# Reshaping an antibody against a DUF4258 domain-containing protein

Our target was the DUF4258 domain-containing protein from Ureaplasma diversum.

Target sequence: MSYYGIIKYKLTDHAISRLKQREPKFKDMSNIMISAHINQRLNNIRPAYTDTNGYLVYIDPYNHGYSFLINQDNIVITYTKRSINKGDFYAKRRW

Starting antibody Fv, numbered sequentially along each chain: VH: EVQLQQSGAELVKPGASVKLSCTSSGFTSTSYVMQWVKQRPEEGLEWIGRILSDDGDTKYDPKFQGKATITVDTSSNTAYLQLNSLTSEDTALYYCTRSGYYDPSKFLYWGQGTLVTVSA VL: DIQMTQSPASLSASVGETVTITCRASGNINIFLSWFQQKQGKSPQLLVYSTSNLGDGVPSRFSGSGSGTQYSLKINSLQPEDFGTYYCQHSLGGFRTFGGGTKLEIK

Folding the sequences together gives this model.
Amino acid sequence: MSYYGIIKYKLTDHAISRLKQREPKFKDMSNIMISAHINQRLNNIRPAYTDTNGYLVYIDPYNHGYSFLINQDNIVITYTKRSINKGDFYAKRRW
Amino acid sequence: EVQLQQSGAELVKPGASVKLSCTSSGFTSTSYVMQWVKQRPEEGLEWIGRILSDDGDTKYDPKFQGKATITVDTSSNTAYLQLNSLTSEDTALYYCTRSGYYDPSKFLYWGQGTLVTVSA
Amino acid sequence: DIQMTQSPASLSASVGETVTITCRASGNINIFLSWFQQKQGKSPQLLVYSTSNLGDGVPSRFSGSGSGTQYSLKINSLQPEDFGTYYCQHSLGGFRTFGGGTKLEIK
Repeated sequence: MSYYGIIKYKLTDHAISRLKQREPKFKDMSNIMISAHINQRLNNIRPAYTDTNGYLVYIDPYNHGYSFLINQDNIVITYTKRSINKGDFYAKRRW
Repeated sequence: EVQLQQSGAELVKPGASVKLSCTSSGFTSTSYVMQWVKQRPEEGLEWIGRILSDDGDTKYDPKFQGKATITVDTSSNTAYLQLNSLTSEDTALYYCTRSGYYDPSKFLYWGQGTLVTVSA
Repeated sequence: DIQMTQSPASLSASVGETVTITCRASGNINIFLSWFQQKQGKSPQLLVYSTSNLGDGVPSRFSGSGSGTQYSLKINSLQPEDFGTYYCQHSLGGFRTFGGGTKLEIK
């Protein structure tokens, strides 16, 4: 199979959609392959900070202009462009 | 408008099993975290475990591994807690809680609790 | 496996006083600490999430703080409706653990 590492992080459909929008190579991958690739990126790094809404912010080691937002259940909420104010990384939340 | 409705009180014998239910209504999201919490009489809260609605992934407190099984039926918006090999230590009030994926700590809703009494 | 030590176990204070309840985690919980209030005969209710964020409708006299392994809930200007039992809970990595609780009695 295309992966055999530990799958610790769960991607939402929204996060997968954002990844496909940002990185063309993901458009031709299954969700399982995307998950394995992203877990490889995340398993080797620590979160950079926690935003004002309580999400852990992981800077993408492959694309430093973008970050993963991850909650306490290891769910990848979104993949988004970094702001200049790390503590206020995001202004909007889904409800 | 939103609510969690739990199943009624249970009186069961030692060694039996019981399955409690928790039904959600009024929620618009189908992606959620459902948790179960135990509270023995005159005691504190104990976290049992949680399930993710989208893929059924579970995590349990080690004390409840093998004792508790959490499942979810997304078509009926109902989560279940099954407790096996009941003893007097399982006599308690059991709460369910629900939160969304995006703000799992911010919008946390509680059911009314289900009393389980284990008696010979 | 993170254990939570909450203190004090019980506390008595007068209306108008300020009290502080503390929780210590056995390992770093990276600000994933919530506070709940449980009034007698009722389900618990969220007060604070992610260390310092107030839940919806929670009065501003409640405040949370902390980092790493040490966390506190402060209640300014106690009101009669504040009595009950307070619990902290860590929530990291998909796991959660409650502290032992603090029973707050109003004189």

Every structure and binding outcome here was predicted by computer rather than measured.

## Design 1

We began with heavy-chain serine 105 to tyrosine, and the modelled interface deteriorated sharply. Ser105, in CDR-H3, had hydrogen-bonded to target Gln72. With tyrosine, the antibody could not be placed reliably, perhaps because the ring needed more room than the site offered. The starting antibody remained our template.

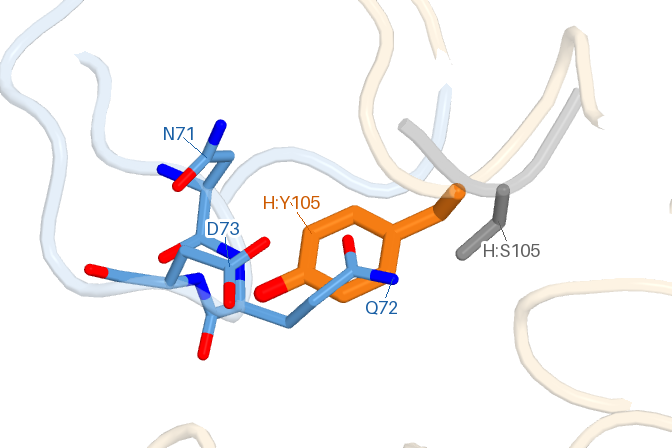
Heavy-chain serine 105 to tyrosine near target Asn71, Gln72 and Asp73, overlaid on the earlier pose, with the old side chain gray, the new orange and the target blue. Each close-up shows one of several predicted models, with close polar atoms joined by dashes; the text goes by what most predictions agree on, which may be fewer bonds.

## Design 2

Next came heavy-chain tyrosine 102 to aspartate with light-chain glycine 93 to asparagine. The predicted loss was large. The tyrosine had rested against target Ile77, while the glycine had hydrogen-bonded backbone to backbone with target Gln72. No dependable arrangement emerged, and this pair alone could not tell us which mutation mattered.

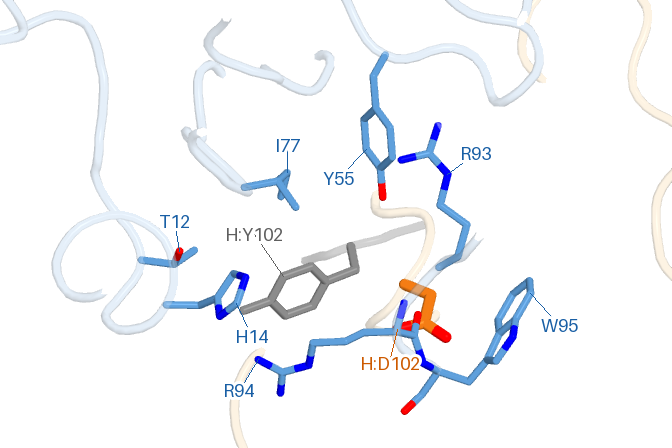
Heavy-chain tyrosine 102 to aspartate, overlaid on the earlier pose near target Thr12, Tyr55 and Ile77.

## Design 3

What about heavy-chain tyrosine 102 to aspartate by itself? Again the modelled interface deteriorated badly, with no trustworthy placement, so this mutation was enough to do the damage. Target Ile77 had lost an aromatic neighbour, and a short, charged carboxylate was probably a poor substitute beside its hydrophobic side chain.

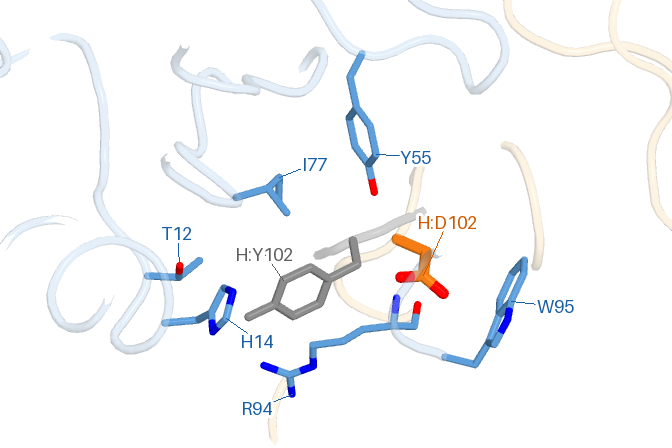
Heavy-chain tyrosine 102 to aspartate, overlaid on the earlier pose near target His14, Tyr55 and Ile77.

## Design 4

Two heavy-chain mutations, tyrosine 101 to valine and tyrosine 102 to serine, gave a predicted loss. Valine preserved both the backbone hydrogen bond to target Asn71 and the contact with target Ile75. Serine made a backbone hydrogen bond to Asn71, but the packing against target Ile77 disappeared. That was the likelier cost, although neither mutation was tested alone.

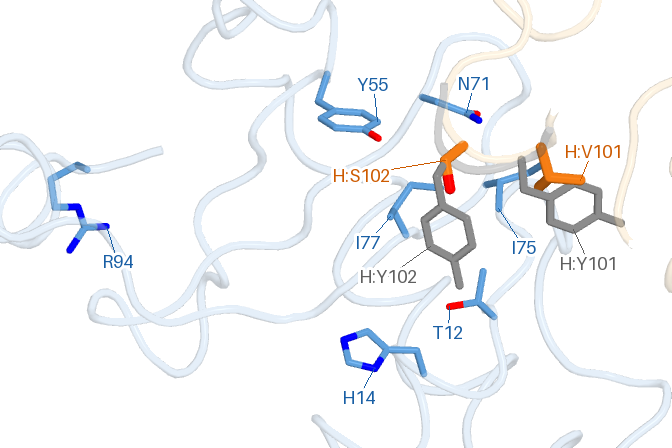
Heavy-chain tyrosine 101 to valine and tyrosine 102 to serine, near target Asn71, Ile75 and Ile77.

## Design 5

With heavy-chain aspartate 103 to asparagine, the modelled interface improved. Aspartate had hydrogen-bonded to target Tyr55; asparagine instead lay against target Ala91 and bonded to its backbone. An amide can donate hydrogen bonds where a carboxylate only accepts them, which may have helped. Heavy-chain Phe107 also gained contact with target Lys92, and heavy-chain Tyr109 a hydrogen bond to target Arg94. This became the template.

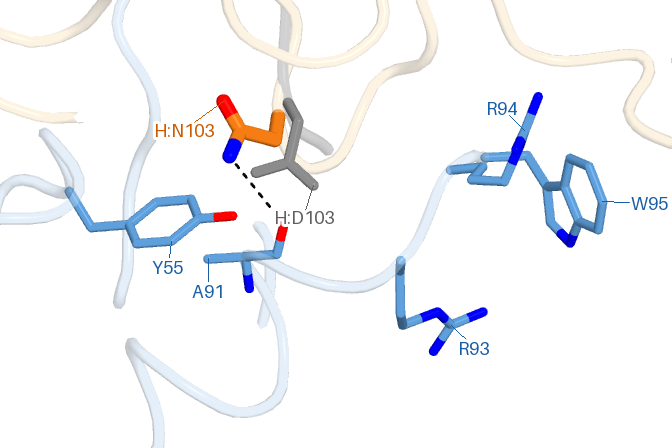
Heavy-chain aspartate 103 to asparagine, near target Tyr55, Ala91 and Arg94.

## Design 6

Heavy-chain arginine 50 to aspartate and tyrosine 102 to histidine together brought a large predicted loss. Arg50 had formed a salt bridge with target Asp73. In this template, Tyr102 had touched target Ile77, Tyr90, Arg93 and Trp95 and made a backbone hydrogen bond to Tyr55. Now the antibody's position was uncertain. Repulsion between aspartates, the smaller ring, or both could have been responsible.

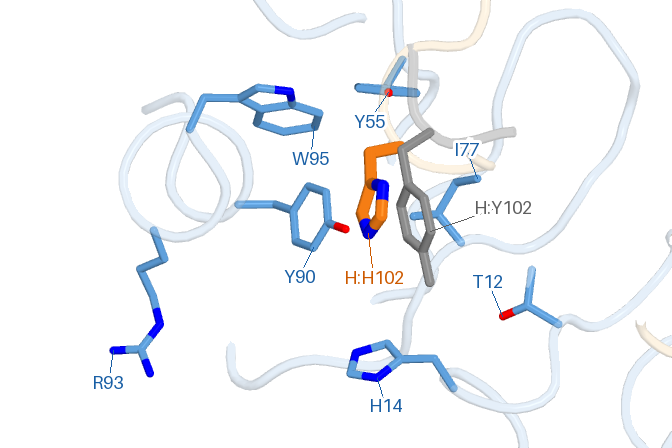
Heavy-chain tyrosine 102 to histidine, near target Ile77, Tyr90, Arg93 and Trp95.

## Design 7

Then came light-chain phenylalanine 32 to tyrosine and arginine 96 to tyrosine, and the modelled interface deteriorated markedly. Tyr32 stayed against target Gly54 and Gln72 and added a hydrogen bond to the Gly54 backbone, but lost Leu56. Tyr96 offered target Asp73 a neutral hydrogen bond in place of a salt bridge, plausibly a costly trade, though we could not separate the mutations. Heavy-chain Phe107 also left target Lys92.

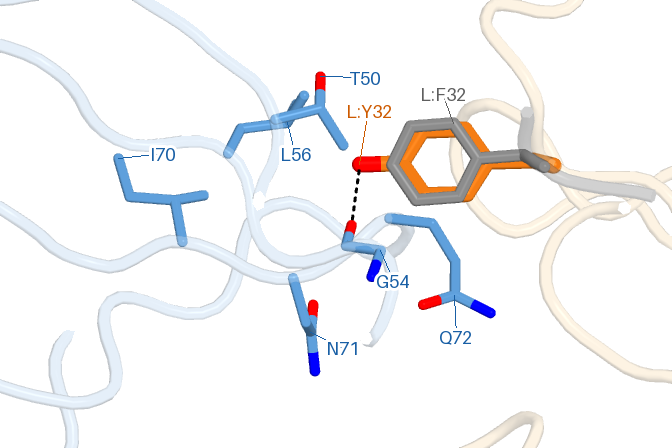
Light-chain phenylalanine 32 to tyrosine, near target Gly54, Leu56 and Gln72.

## Design 8

Heavy-chain serine 105 to tyrosine returned on the newer template, and the predicted loss was again large. Tyrosine kept the hydrogen bond to target Gln72, but the antibody shifted. Heavy-chain Ser29, Pro104 and Phe107 lost contact with target Trp95, Gln72 and Lys92, respectively. Both attempts suggested that this position needed a small residue.

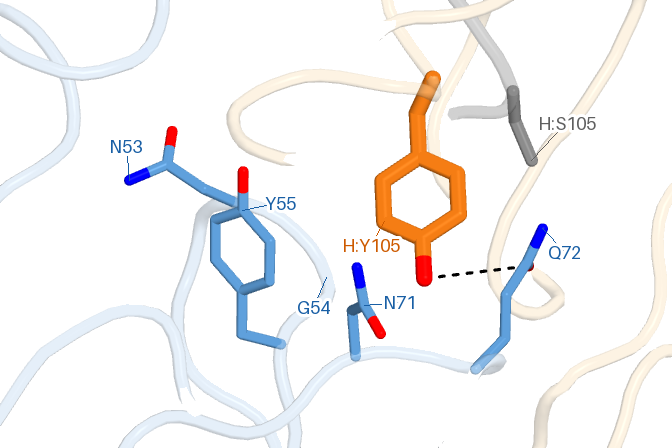
Heavy-chain serine 105 to tyrosine, near target Asn53, Gly54 and Gln72.

## Design 9

Light-chain glycine 93 to threonine came with glycine 94 to lysine. The modelled interface deteriorated severely. Both glycines had hydrogen-bonded through their backbones to that of target Gln72, and no reliable complex was predicted without them. Glycine permits close approaches and unusual backbone angles, which this CDR-L3 turn may have required.

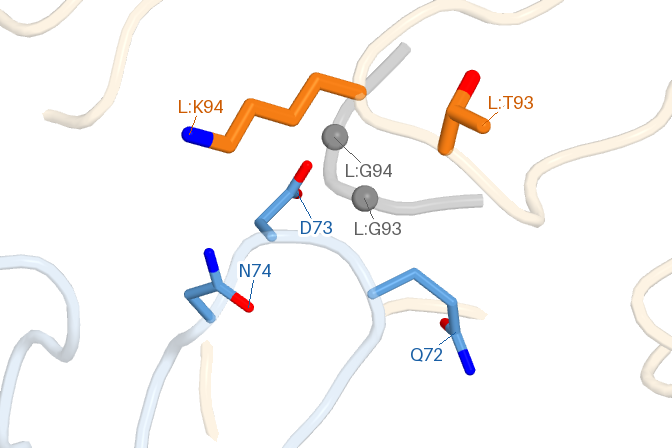
Light-chain glycine 93 to threonine and glycine 94 to lysine, near target Gln72, Asp73 and Asn74.

## Design 10

Light-chain phenylalanine 32 to arginine and serine 50 to aspartate produced a predicted gain. Arg32 gave up target Leu56 but stayed against Gly54 and Gln72, adding hydrogen bonds to Gln72 and the backbones of target Asn53 and Gly54. Asp50 merely grazed that Asn53, whose backbone the serine had bonded.

Nearby, light-chain Ile31 moved from target Thr50 to Asn53 and Gly54. Heavy-chain Asn103 gained a hydrogen bond to target Gln72, while heavy-chain Phe107 left target Lys92. Arginine's reach and hydrogen-bond donors seemed suited to this polar patch, but the credit belonged to the pair, and both entered the template.

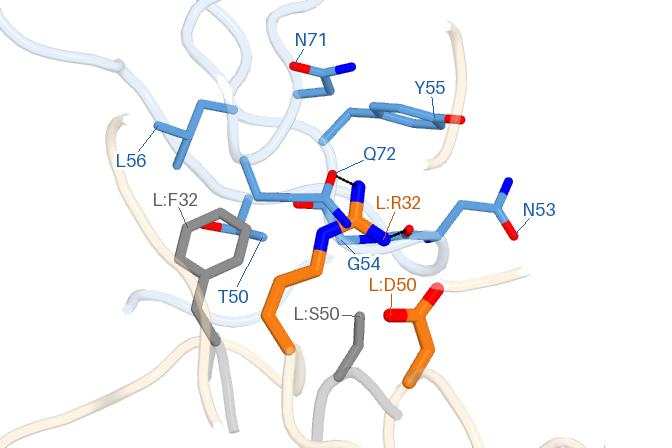
Light-chain phenylalanine 32 to arginine and serine 50 to aspartate, near target Asn53, Gly54 and Gln72.

## Design 11

Heavy-chain leucine 52 to isoleucine caused a large predicted loss. Both side chains touched target Ile75, so the local contacts did not explain it. Farther away, heavy-chain Asn103 lost its bond to target Gln72, and light-chain Ile31 left target Asn53. Branching nearer the backbone may have disturbed the fit.

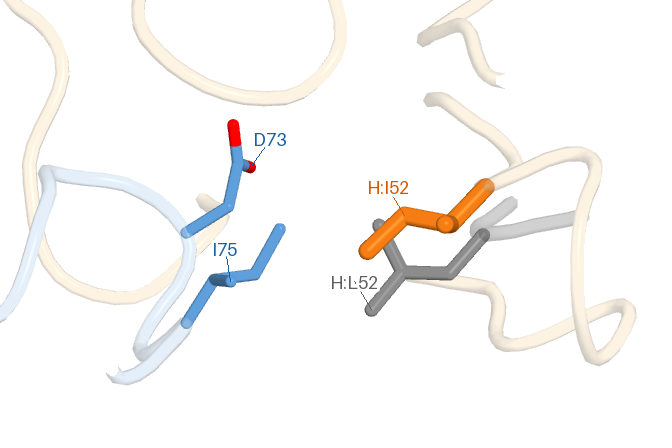
Heavy-chain leucine 52 to isoleucine, near target Asp73 and Ile75.

## Design 12

Light-chain asparagine 53 to histidine left the modelled interface essentially level. Neither residue engaged the target consistently, which probably explained the indifference, although light-chain Ile31 lost contact with the target's own Asn53. The mutation was not kept.

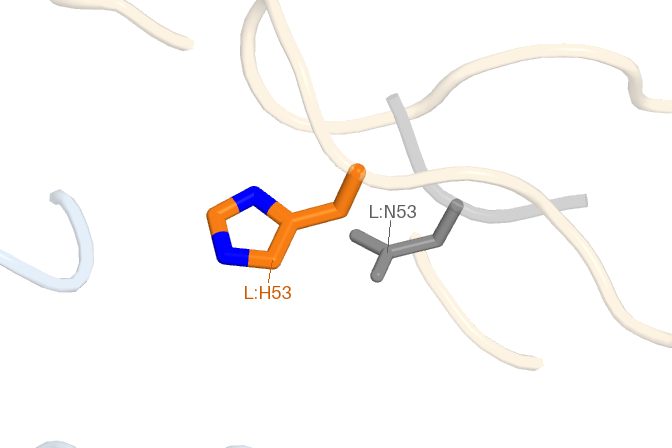
Light-chain asparagine 53 to histidine, with no target residue near enough to draw.

## Design 13

After heavy-chain proline 104 to serine, the modelled interface deteriorated steeply. Proline had nestled against target Asn71 and Gln72; serine hardly reached them. Heavy-chain Tyr102 and Asn103 lost their respective hydrogen bonds to those residues, suggesting that proline's rigid ring had organized the loop. Light-chain Ile31 traded target Asn53 for Thr50, and a new bond from light-chain Arg32 to the target's Ile70 backbone did not compensate.

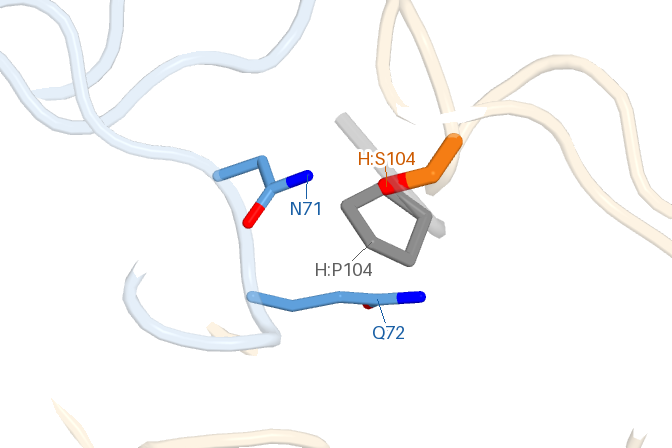
Heavy-chain proline 104 to serine near target Asn71 and Gln72, with the template overlaid on the new pose.

## Design 14

A change of light-chain isoleucine 31 to methionine gave a predicted loss. The longer side chain met target Thr50 instead of Asn53 and Gly54. Light-chain Asn30 gained contacts with target Thr50 and Leu56, and heavy-chain Leu52 moved from target Ile75 to Asp73. The rearrangement also cost the hydrogen bonds from light-chain Arg32 to target Asn53 and heavy-chain Asn103 to target Gln72, apparently a poor exchange.

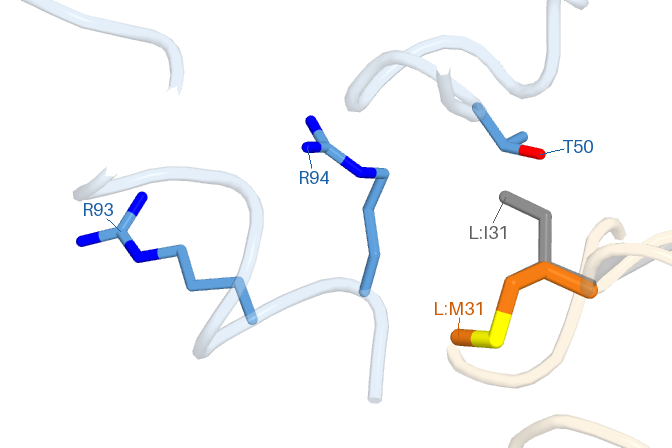
Light-chain isoleucine 31 to methionine near target Thr50, Arg93 and Arg94, with the template overlaid on the new pose.

## Design 15

Heavy-chain proline 104 to serine was then combined with light-chain asparagine 53 to histidine. A large predicted loss followed. The antibody shifted, serine only skimmed target Asn71 and Gln72, and histidine just brushed target Thr52. Heavy-chain Tyr102 and Asn103 lost the same bonds as in design 13, and light-chain Ile31 left target Asn53. The earlier single mutations pointed to the missing proline.

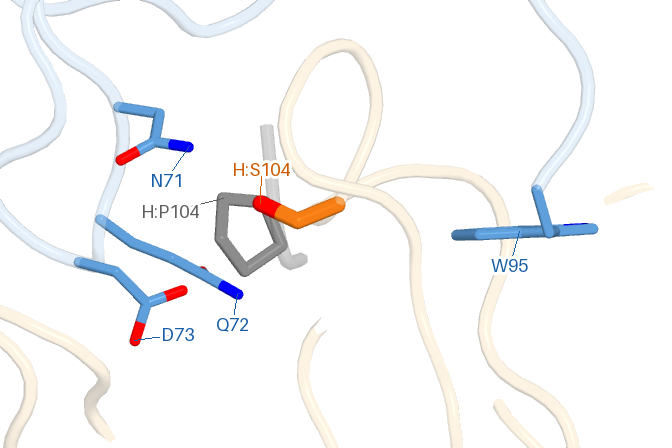
Heavy-chain proline 104 to serine near target Asn71, Gln72 and Asp73, with the template overlaid on the new pose.

## Design 16

Light-chain serine 52 to arginine made no appreciable predicted difference. Neither side chain held a lasting contact with the target, so the added charge presumably had no partner there. The template stood.

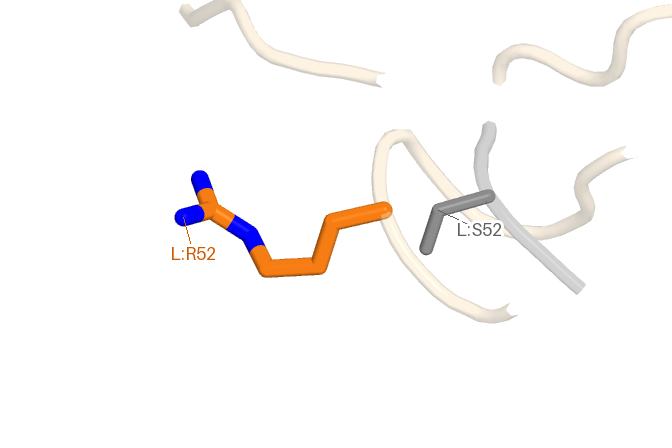
Light-chain serine 52 to arginine, with no target residue near enough to draw.

## What the target wanted

The best overall was design 10, carrying heavy-chain Asn103 and light-chain Arg32 and Asp50. Its predicted gain over the start was large, with moderate confidence in the modelled interface.

Final sequence: VH: EVQLQQSGAELVKPGASVKLSCTSSGFTSTSYVMQWVKQRPEEGLEWIGRILSDDGDTKYDPKFQGKATITVDTSSNTAYLQLNSLTSEDTALYYCTRSGYYNPSKFLYWGQGTLVTVSA VL: DIQMTQSPASLSASVGETVTITCRASGNINIRLSWFQQKQGKSPQLLVYDTSNLGDGVPSRFSGSGSGTQYSLKINSLQPEDFGTYYCQHSLGGFRTFGGGTKLEIK

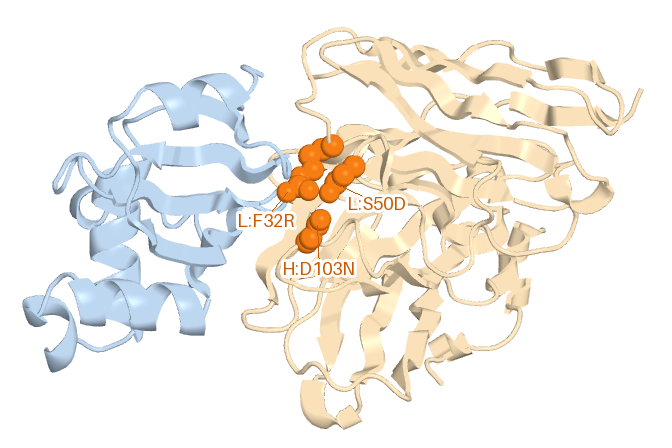
The whole final complex, with the target pale blue, the antibody pale orange and the mutated side chains as orange spheres.

So what did the predictions favor? They centred on the target's stretch from Asn71 to Ile77. Around Gln72, they favored a neutral amide at heavy-chain 103, proline at 104 and a small serine at 105, with light-chain Gly93 and Gly94 supplying backbone hydrogen bonds. Target Asp73 was met by positive charges, heavy-chain Arg50 and light-chain Arg96, although neither these nor the glycines were mutated alone.

Target Ile75 and Ile77 were covered by hydrophobic surfaces from heavy-chain Leu52, Tyr101 and Tyr102. Beside target Asn53 and Gly54, the predictions favored light-chain Ile31 and the long hydrogen-bond donor Arg32, accompanied by Asp50.

They argued against adding bulk at heavy-chain 105, removing the tyrosine ring at 102 or the proline at 104, and even swapping leucine for isoleucine at heavy-chain 52. The mutations at light-chain 52 and 53, outside the main contact surface, offered no predicted gain.